The surface this nanobody covers on its target, a bacterial YdhG-like domain-containing protein, is mostly helical, with a short stretch of loop alongside. It presents a mixture of acidic, basic and hydrophobic side chains.

Target sequence: MNNKTGIQPIDEYIAAFPEEVQEKLISIYRLIAGDVPEATVKISYGMPTFVLNGNLVHFAAFKNHIGFYPAPSGIQAFQEELAGYKTSKGAIQFPLDKPVPYELISKITAFRVAENVKNN

Starting nanobody: QWQLVESGGGLVQAGGSLRLSCTASGFTGFIFRIGWYRQTAGNEREWVAFIYSDGFTFYADSVKGRFTISRDNAKNTVYLQMNSLKPEDTAVYYCAARDSSRRVRWHWGQGTPVTVSS

Computed backbone of the complex, before any changes:
């Protein structure tokens, strides 16, 4: 599997992790980049960050989970679907020992796109 | 062998309606998101509307209240009902799908042209 985005700061971030974590990070990147081709990507707050009319979502790897940061509004809008995950005001934890929920990430990201585009 | 085949495009007067169809065939994975992008000459493709596997829908602001996306699982077909059409809706409309089989790849149809005359 190619574990590179072609974007140097993102690839440097990803390269710091074990290979199985890198595969999950690159898959999350490819999901969001493909869903929102108009977004740009950078490192912000030490995390890969998609930007579309402001910060859209962040994601990061930790020892035992992936952190996904869709802003408090993204978490509030999907509370029922997030009931099985550990959440805080602006963050969701996806355990590394379980499959990444790509459809849920895609839906939350689409919600955030609609918010950012509406508020331009 | 993935195929997405669009149909239903054509010429319509402003204020009129069209219904686009997209039929998926030849796939072996799970389609979790399918919908429509459109493209005008000299511009990038813009998203229009999507439907997720659980029926959740999203619409671009420019089409909300006028366009409705739906699906018929028996026919493996997604529809875009386009009402109150405006000349600004003139574009080539592309069906696009996300599946889980190859780490969430995009699949694209050939496009169906829609022209809205004033």
């Amino acid at each position: 599997m190619n574990n590179k985005t072609g974007i140097q700061p993102i690839d440097e971030y990803i390269a710091a992790f074990p290979e199985e974590v890198q595969e999950k990070l690159i898959s999350i990147y490819r999901l969001i980049a493909g869903d929102v081709p108009e977004a740009t990507v950078k490192i912000s707050y030490g995390m890969p960050t998609f930007v579309l009319n402001g910060n859209l979502v962040h994601f990061a790897a930790f020892k035992n989970h992936i952190g996904f940061y869709p802003a408090p509004s993204g978490i509030q809008a999907f509370q029922e679907e997030l009931a099985g995950y550990k959440t805080s005001k602006g963050a969701i934890q996806f355990p590394l020992d379980k499959p990444v929920p790509y459809e849920l990430i895609s839906k939350i990201t689409a919600f955030r796109v609609a918010e950012n585009v509406k508020n331009n | 062998q993935w195929q997405l085949v669009e149909s239903g495009g054509g010429l319509v007067q402003a204020g009129g309606s069209l219904r686009l169809s997209c039929t998926a065939s030849g796939f072996t994975g799970f389609i979790f998101r399918i919908g429509w992008y459109r493209q005008t000459a000299g511009n990038e493709r813009e998203w229009v509307a999507f439907i997720y596997s659980d029926g959740f829908t999203f619409y671009a602001d420019s089409v909300k209240g006028r366009f409705t996306i739906s699906r018929d699982n028996a026919k493996n077909t997604v529809y875009l009902q386009m009402n109150s059409l405006k000349p600004e809706d003139t574009a080539v409309y592309y069906c696009a799908a996300r599946d889980s089989s190859r780490r969430v790849r995009w699949h694209w149809g050939q496009g169906t042209p829609v022209t809205v005359s004033s």

Numbering runs sequentially along each chain and follows no antibody scheme. Each mutation's effect is inferred from how a predictive model rates the interface, so structures and outcomes alike are computed, not measured. Every trial is compared with the baseline, the best design up to that point.

The first trial, p.Ser53His in CDR2, is predicted to weaken binding. The serine hydrogen-bonds to the target's Glu103, whereas the histidine variant cannot be placed reliably on the target. The larger ring may be hard to accommodate, but there are no dependable contacts to confirm that.

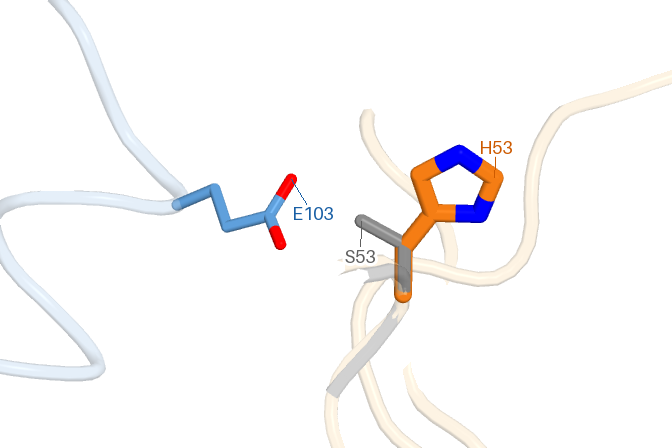
The p.Ser53His variant is laid onto the earlier pose beside target Glu103, with the old side chain gray, the new one orange and the target residue blue. Each close-up shows one of several predicted models, with close polar atoms joined by dashes; the text goes by what most predictions agree on, which may be fewer bonds.

In CDR1, p.Phe32Trp is predicted to impair binding. The phenylalanine rests against target Glu103, and with tryptophan the nanobody's placement becomes uncertain. Both residues are aromatic, so the indole's extra bulk is a plausible culprit.

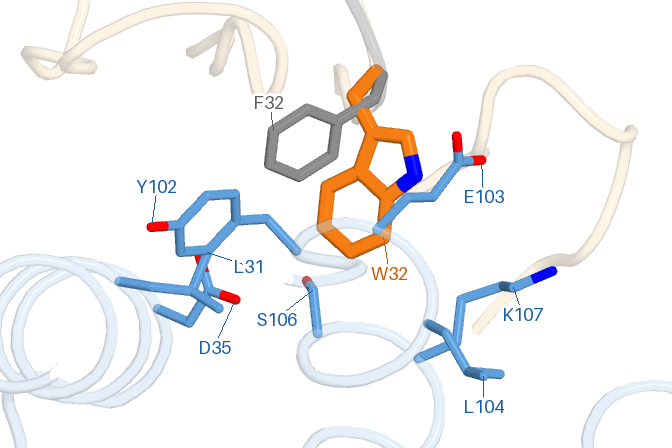
The p.Phe32Trp variant is superposed on the earlier pose, among target residues including Leu31, Asp35, Glu103 and Ser106.

At the same position, p.Phe32Leu is also predicted to weaken binding. Again the packing on target Glu103 gives way to a complex too uncertain to interpret. Leucine is hydrophobic but has no ring, which suggests that shape matters here as well as hydrophobicity.

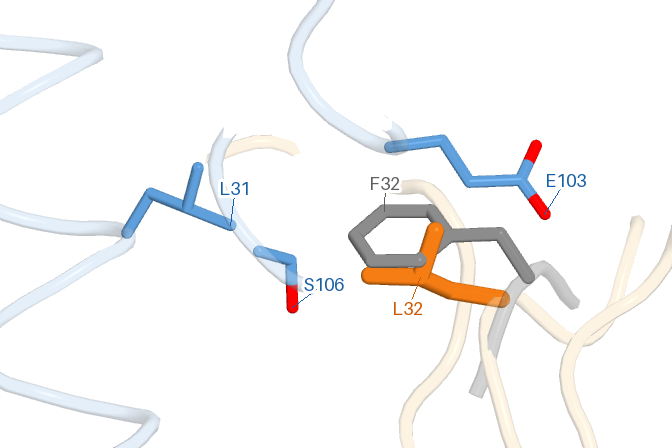
The p.Phe32Leu site is shown with target Leu31, Glu103 and Ser106.

In CDR3, p.Trp106Ile is predicted to strengthen binding greatly, and it enters the baseline. The tryptophan lies against target Gly34 and Asp35 and hydrogen-bonds to the Gly34 backbone, while isoleucine only grazes Gly34. Losing contacts does not itself explain a gain, but the smaller side chain may let the rest of the nanobody sit more comfortably against this helix.

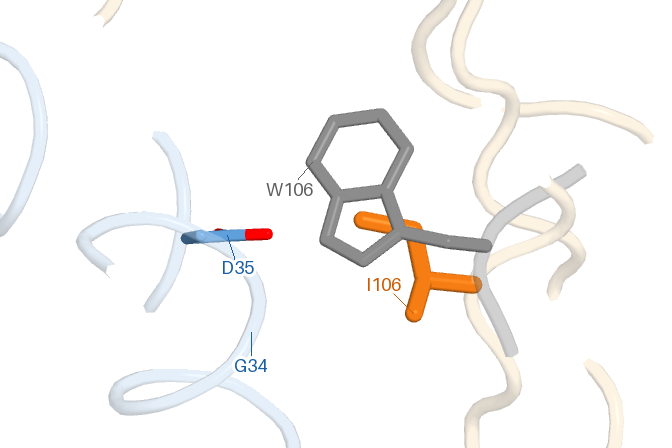
The p.Trp106Ile site lies beside target Gly34 and Asp35.

Back in CDR1, p.Arg33Asn is predicted to impair binding severely. Arginine forms a salt bridge with target Asp35, and the asparagine variant has no trustworthy pose. A short, neutral amide presumably lacks both the reach and the charge to engage that carboxylate as arginine does.

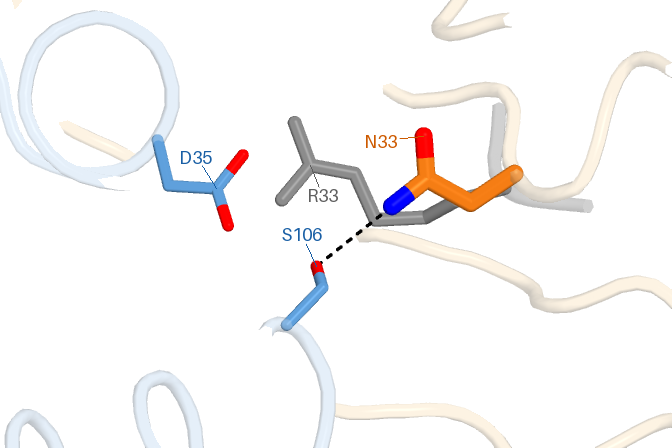
The p.Arg33Asn site appears with target Asp35 and Ser106.

With p.Phe32Tyr, predicted binding is essentially unchanged, so the baseline keeps phenylalanine. That ring now packs against target Tyr102 and Glu103, whereas tyrosine retains only Glu103. Elsewhere, the nanobody's Trp47 gains a backbone hydrogen bond with target Glu38, and its Ile106 settles against target Gly34. The gains and the loss may simply cancel.

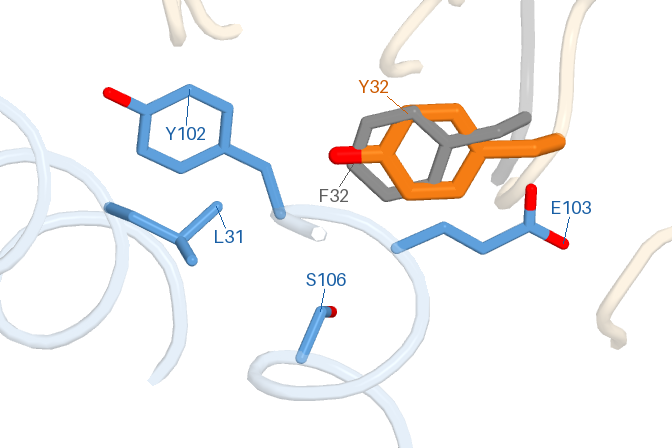
The p.Phe32Tyr site is drawn with target Leu31, Tyr102, Glu103 and Ser106.

The CDR2 mutation p.Phe58Ile is predicted to improve binding and is carried forward. Both side chains cover target Ala110 and Phe111, so this hydrophobic patch keeps a nonpolar partner. The additions are elsewhere: the nanobody's Phe50 reaches target Ala110, and its Val104 meets target Ser27. The more compact isoleucine may allow a closer approach while preserving the local packing.

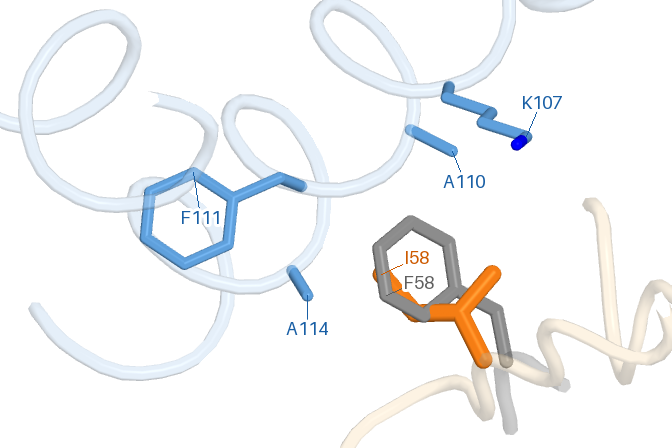
The p.Phe58Ile site is shown among target Lys107, Ala110, Phe111 and Ala114.

Tried on this baseline, p.Phe32Tyr is predicted to strengthen binding, and it is kept. Phenylalanine here contacts target Tyr102, Glu103 and Ser106. Tyrosine gives up Tyr102, keeps the other two, adds target Leu31 and Asp35, and hydrogen-bonds to Asp35, which a phenylalanine side chain cannot do.

Its neighbours rearrange too. The nanobody's Arg33 trades a hydrogen bond to target Ser106 for packing on target Asp35 and a bond to that residue's backbone, both of which framework Tyr37 relinquishes. The nanobody's Arg98 also gains packing on target Gly34. Only position 58 differs between the two tyrosine trials, so the hydroxyl's value appears to depend on how that residue seats the nanobody.

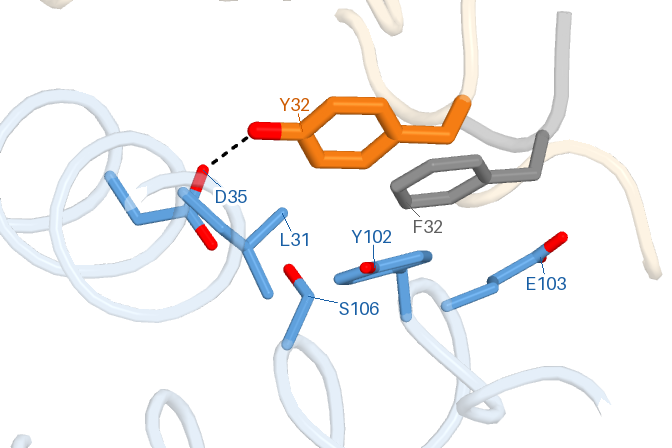
The p.Phe32Tyr site is shown with target Leu31, Asp35, Tyr102, Glu103 and Ser106.

Next door, p.Arg33Tyr is predicted to weaken binding sharply. Tyrosine still touches and hydrogen-bonds to target Asp35, but arginine's salt bridge and its bond to the backbone are gone. The nanobody's Tyr32 also leaves target Leu31 and Asp35 for Tyr102, while framework Tyr37 returns to Asp35. Taken with the asparagine result, this suggests that a neutral hydrogen-bond donor cannot stand in for the positive charge.

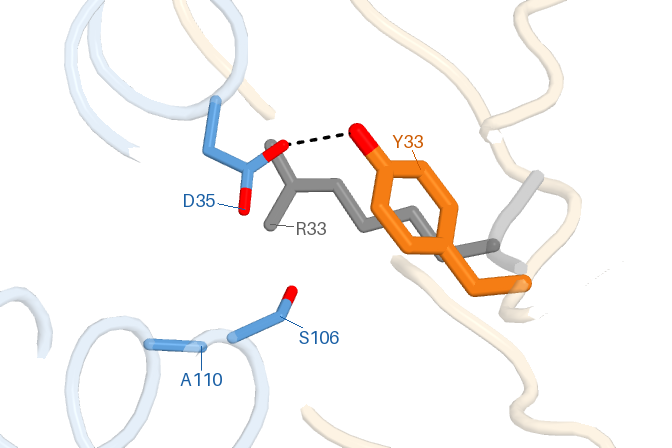
The p.Arg33Tyr site is drawn with target Asp35, Ser106 and Ala110.

In CDR3, p.Arg102Asp is predicted to impair binding. Arginine only brushes target Arg30, and aspartate makes no consistent contact, so the local interactions explain little. Further away, the nanobody's Tyr32 loses its hold on target Leu31 and Asp35, and framework Tyr37 bonds to the backbone of target Gly34 and Asp35. The effect may therefore be indirect.

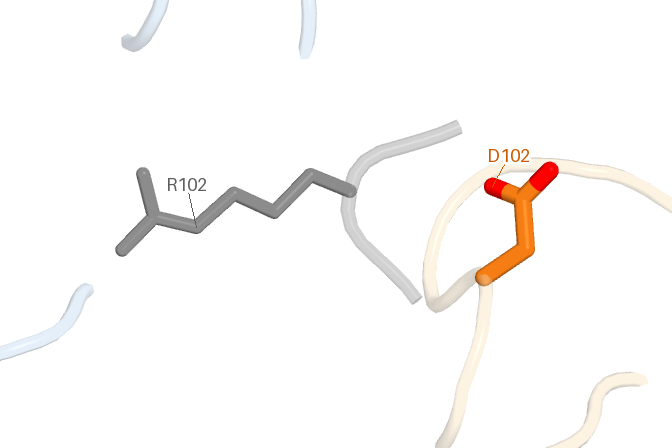
For p.Arg102Asp, the old binder is laid onto the new pose, with no target residue near enough to draw.

Returning to CDR2, p.Ile58Ser is predicted to weaken binding substantially. Where isoleucine covers target Ala110 and Phe111, serine scarcely reaches Ala110. The pose shifts, and the nanobody's Tyr37 again replaces its Tyr32 at target Asp35. Since phenylalanine and isoleucine both cover the patch, serine is probably too small and polar for it.

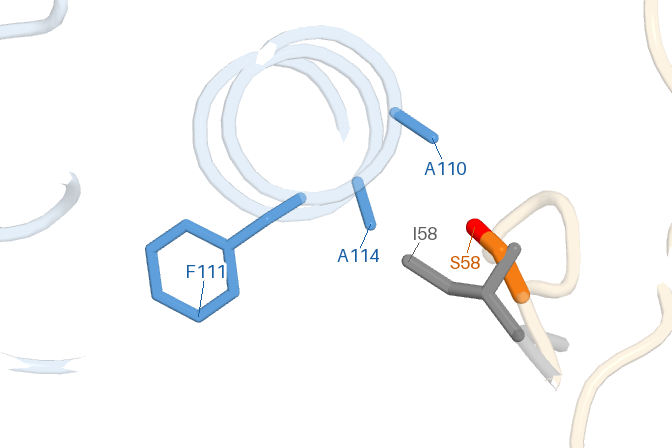
The p.Ile58Ser site appears with target Ala110, Phe111 and Ala114.

The mutation p.Arg102Tyr is predicted to impair binding greatly. The glancing contact with target Arg30 disappears, and tyrosine finds no steady partner. The nanobody shifts, its Tyr32 leaving target Leu31 and Asp35 as its Tyr37 moves onto target Asp35 and Pro37. Two chemically different replacements thus disturb the same network, hinting that Arg102 helps to position CDR3, though its own contacts do not show how.

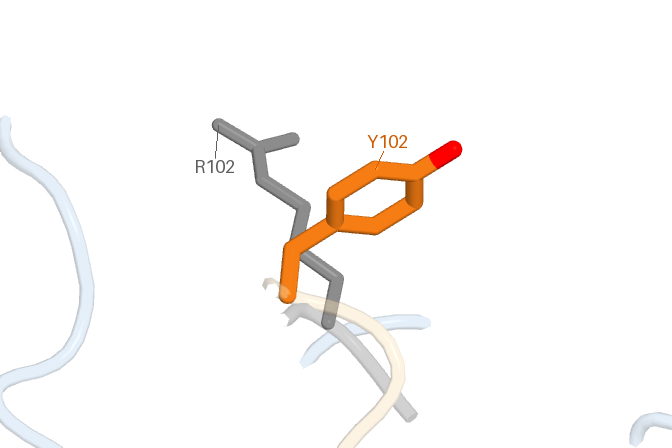
For p.Arg102Tyr, the old binder is superposed on the new pose, and no target residue lies within drawing distance.

With p.Ser53Asn, binding is predicted to stay about the same, and the baseline retains serine. The hydrogen bond to target Glu103 is lost, asparagine makes no lasting contact, and the nanobody adopts a different pose. That bond seems dispensable in this arrangement, so its loss alone may not explain the histidine result.

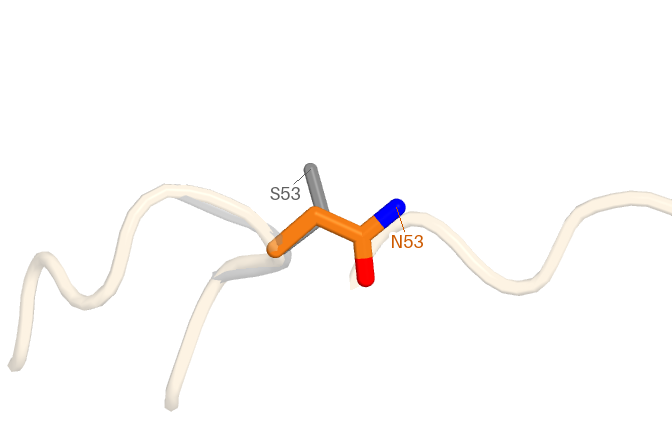
For p.Ser53Asn, the old binder is overlaid on the new pose, with no target residue close enough to show.

Also in CDR2, p.Phe56Tyr is predicted to weaken binding markedly. Both rings lie against target Phe78 and Lys107, so the contacts do not account for the difference. One possibility is that the hydroxyl sheds water on entering this site without finding a compensating hydrogen bond.

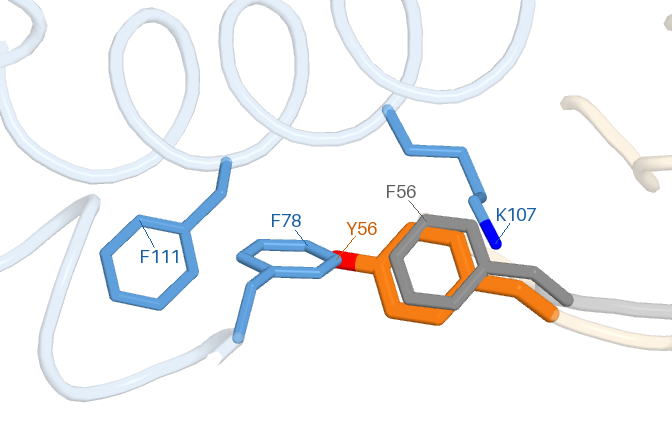
The p.Phe56Tyr site is shown with target Phe78, Lys107 and Phe111.

In CDR3, p.Arg98Asp is predicted to impair binding severely. Arginine hydrogen-bonds to the backbone of target Arg30 and Leu31, lies along Gly34 and Asp35, and forms a salt bridge with Asp35. Aspartate loses all of this and puts a negative charge near that carboxylate, probably turning attraction into repulsion. The nanobody's Val104 gains packing on target Leu31, but its Tyr32 and Ile106 lose theirs on target Asp35 and Pro37, respectively.

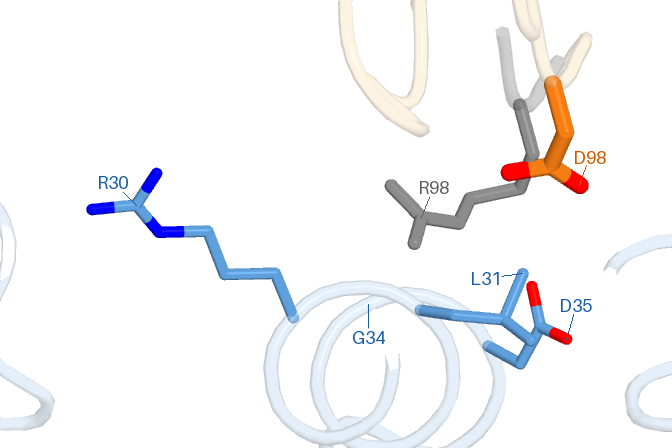
The p.Arg98Asp site is drawn beside target Arg30, Leu31, Gly34 and Asp35.

At the same position, p.Arg98Tyr is predicted to weaken binding greatly as well. No reliable pose emerges to replace arginine's network around target Asp35. Tyrosine is neutral, so avoiding repulsion is apparently not enough: the site seems to need arginine's charge and multiple hydrogen-bond donors.

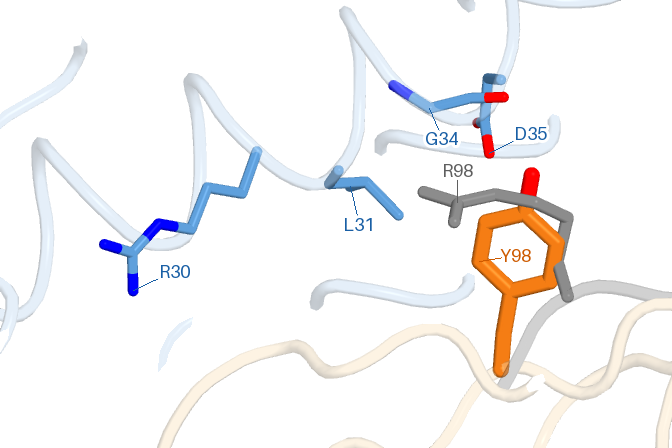
The p.Arg98Tyr site appears with target Arg30, Leu31, Gly34 and Asp35.

The CDR2 mutation p.Tyr52Thr is predicted to impair binding substantially. Tyrosine rests on target Ser106 and Lys107 and hydrogen-bonds to both the side chain and the backbone of Ser106. The threonine variant cannot be positioned with confidence. It still offers a hydroxyl, but probably on too short a side chain to span the gap.

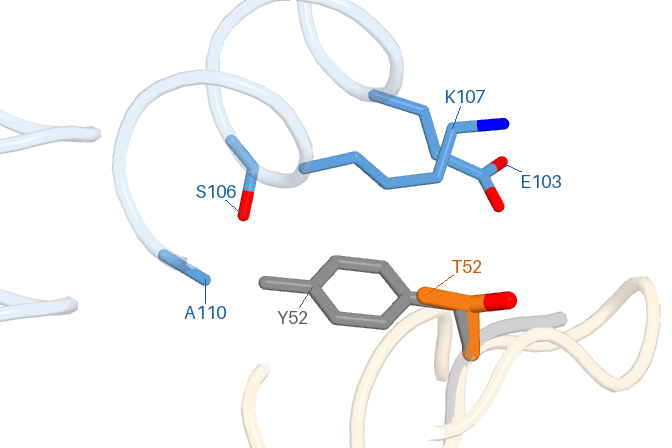
The p.Tyr52Thr variant is laid onto the earlier pose beside target Glu103, Ser106, Lys107 and Ala110.

The best design in the series carries p.Phe32Tyr/p.Phe58Ile/p.Trp106Ile. It is predicted to bind far better than the starting nanobody, and its interface is modelled with confidence.

Final sequence: QWQLVESGGGLVQAGGSLRLSCTASGFTGFIYRIGWYRQTAGNEREWVAFIYSDGFTIYADSVKGRFTISRDNAKNTVYLQMNSLKPEDTAVYYCAARDSSRRVRIHWGQGTPVTVSS

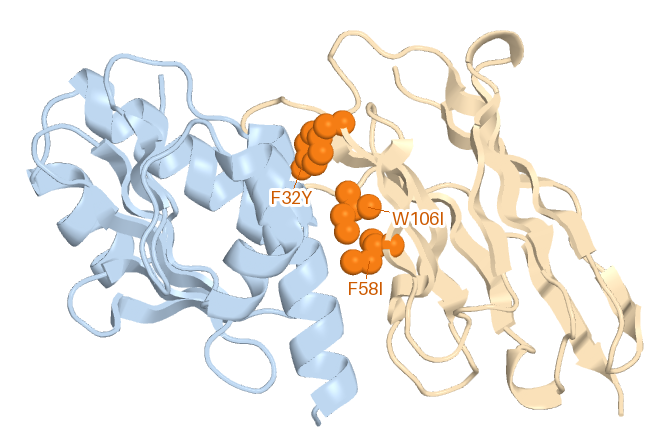
The whole final complex is shown with the target pale blue, the binder pale orange and the side chains that differ from the start as orange spheres.

What the predictions favor against this target is a polar network around its Asp35, combined with close packing along the helix running from its Glu103 to Lys118. On the binder, that means arginines at 33 and 98 to pair with the aspartate, and tyrosine at 32 to hydrogen-bond to it when isoleucine occupies 58. Along the helix, they favor a long hydrogen-bonding aromatic at 52 for target Ser106, an unsubstituted phenyl ring at 56 for target Phe78 and Lys107, and a compact hydrophobic side chain at 58 for target Ala110 and Phe111. In CDR3, they prefer isoleucine to bulky tryptophan at 106, and retain arginine at 102 despite its sparse contact. The binder changes they disfavor are removing the positive charge at 33 or 98, shortening 52, introducing polar groups at 56 or 58, and placing histidine at 53 or tryptophan or leucine at 32.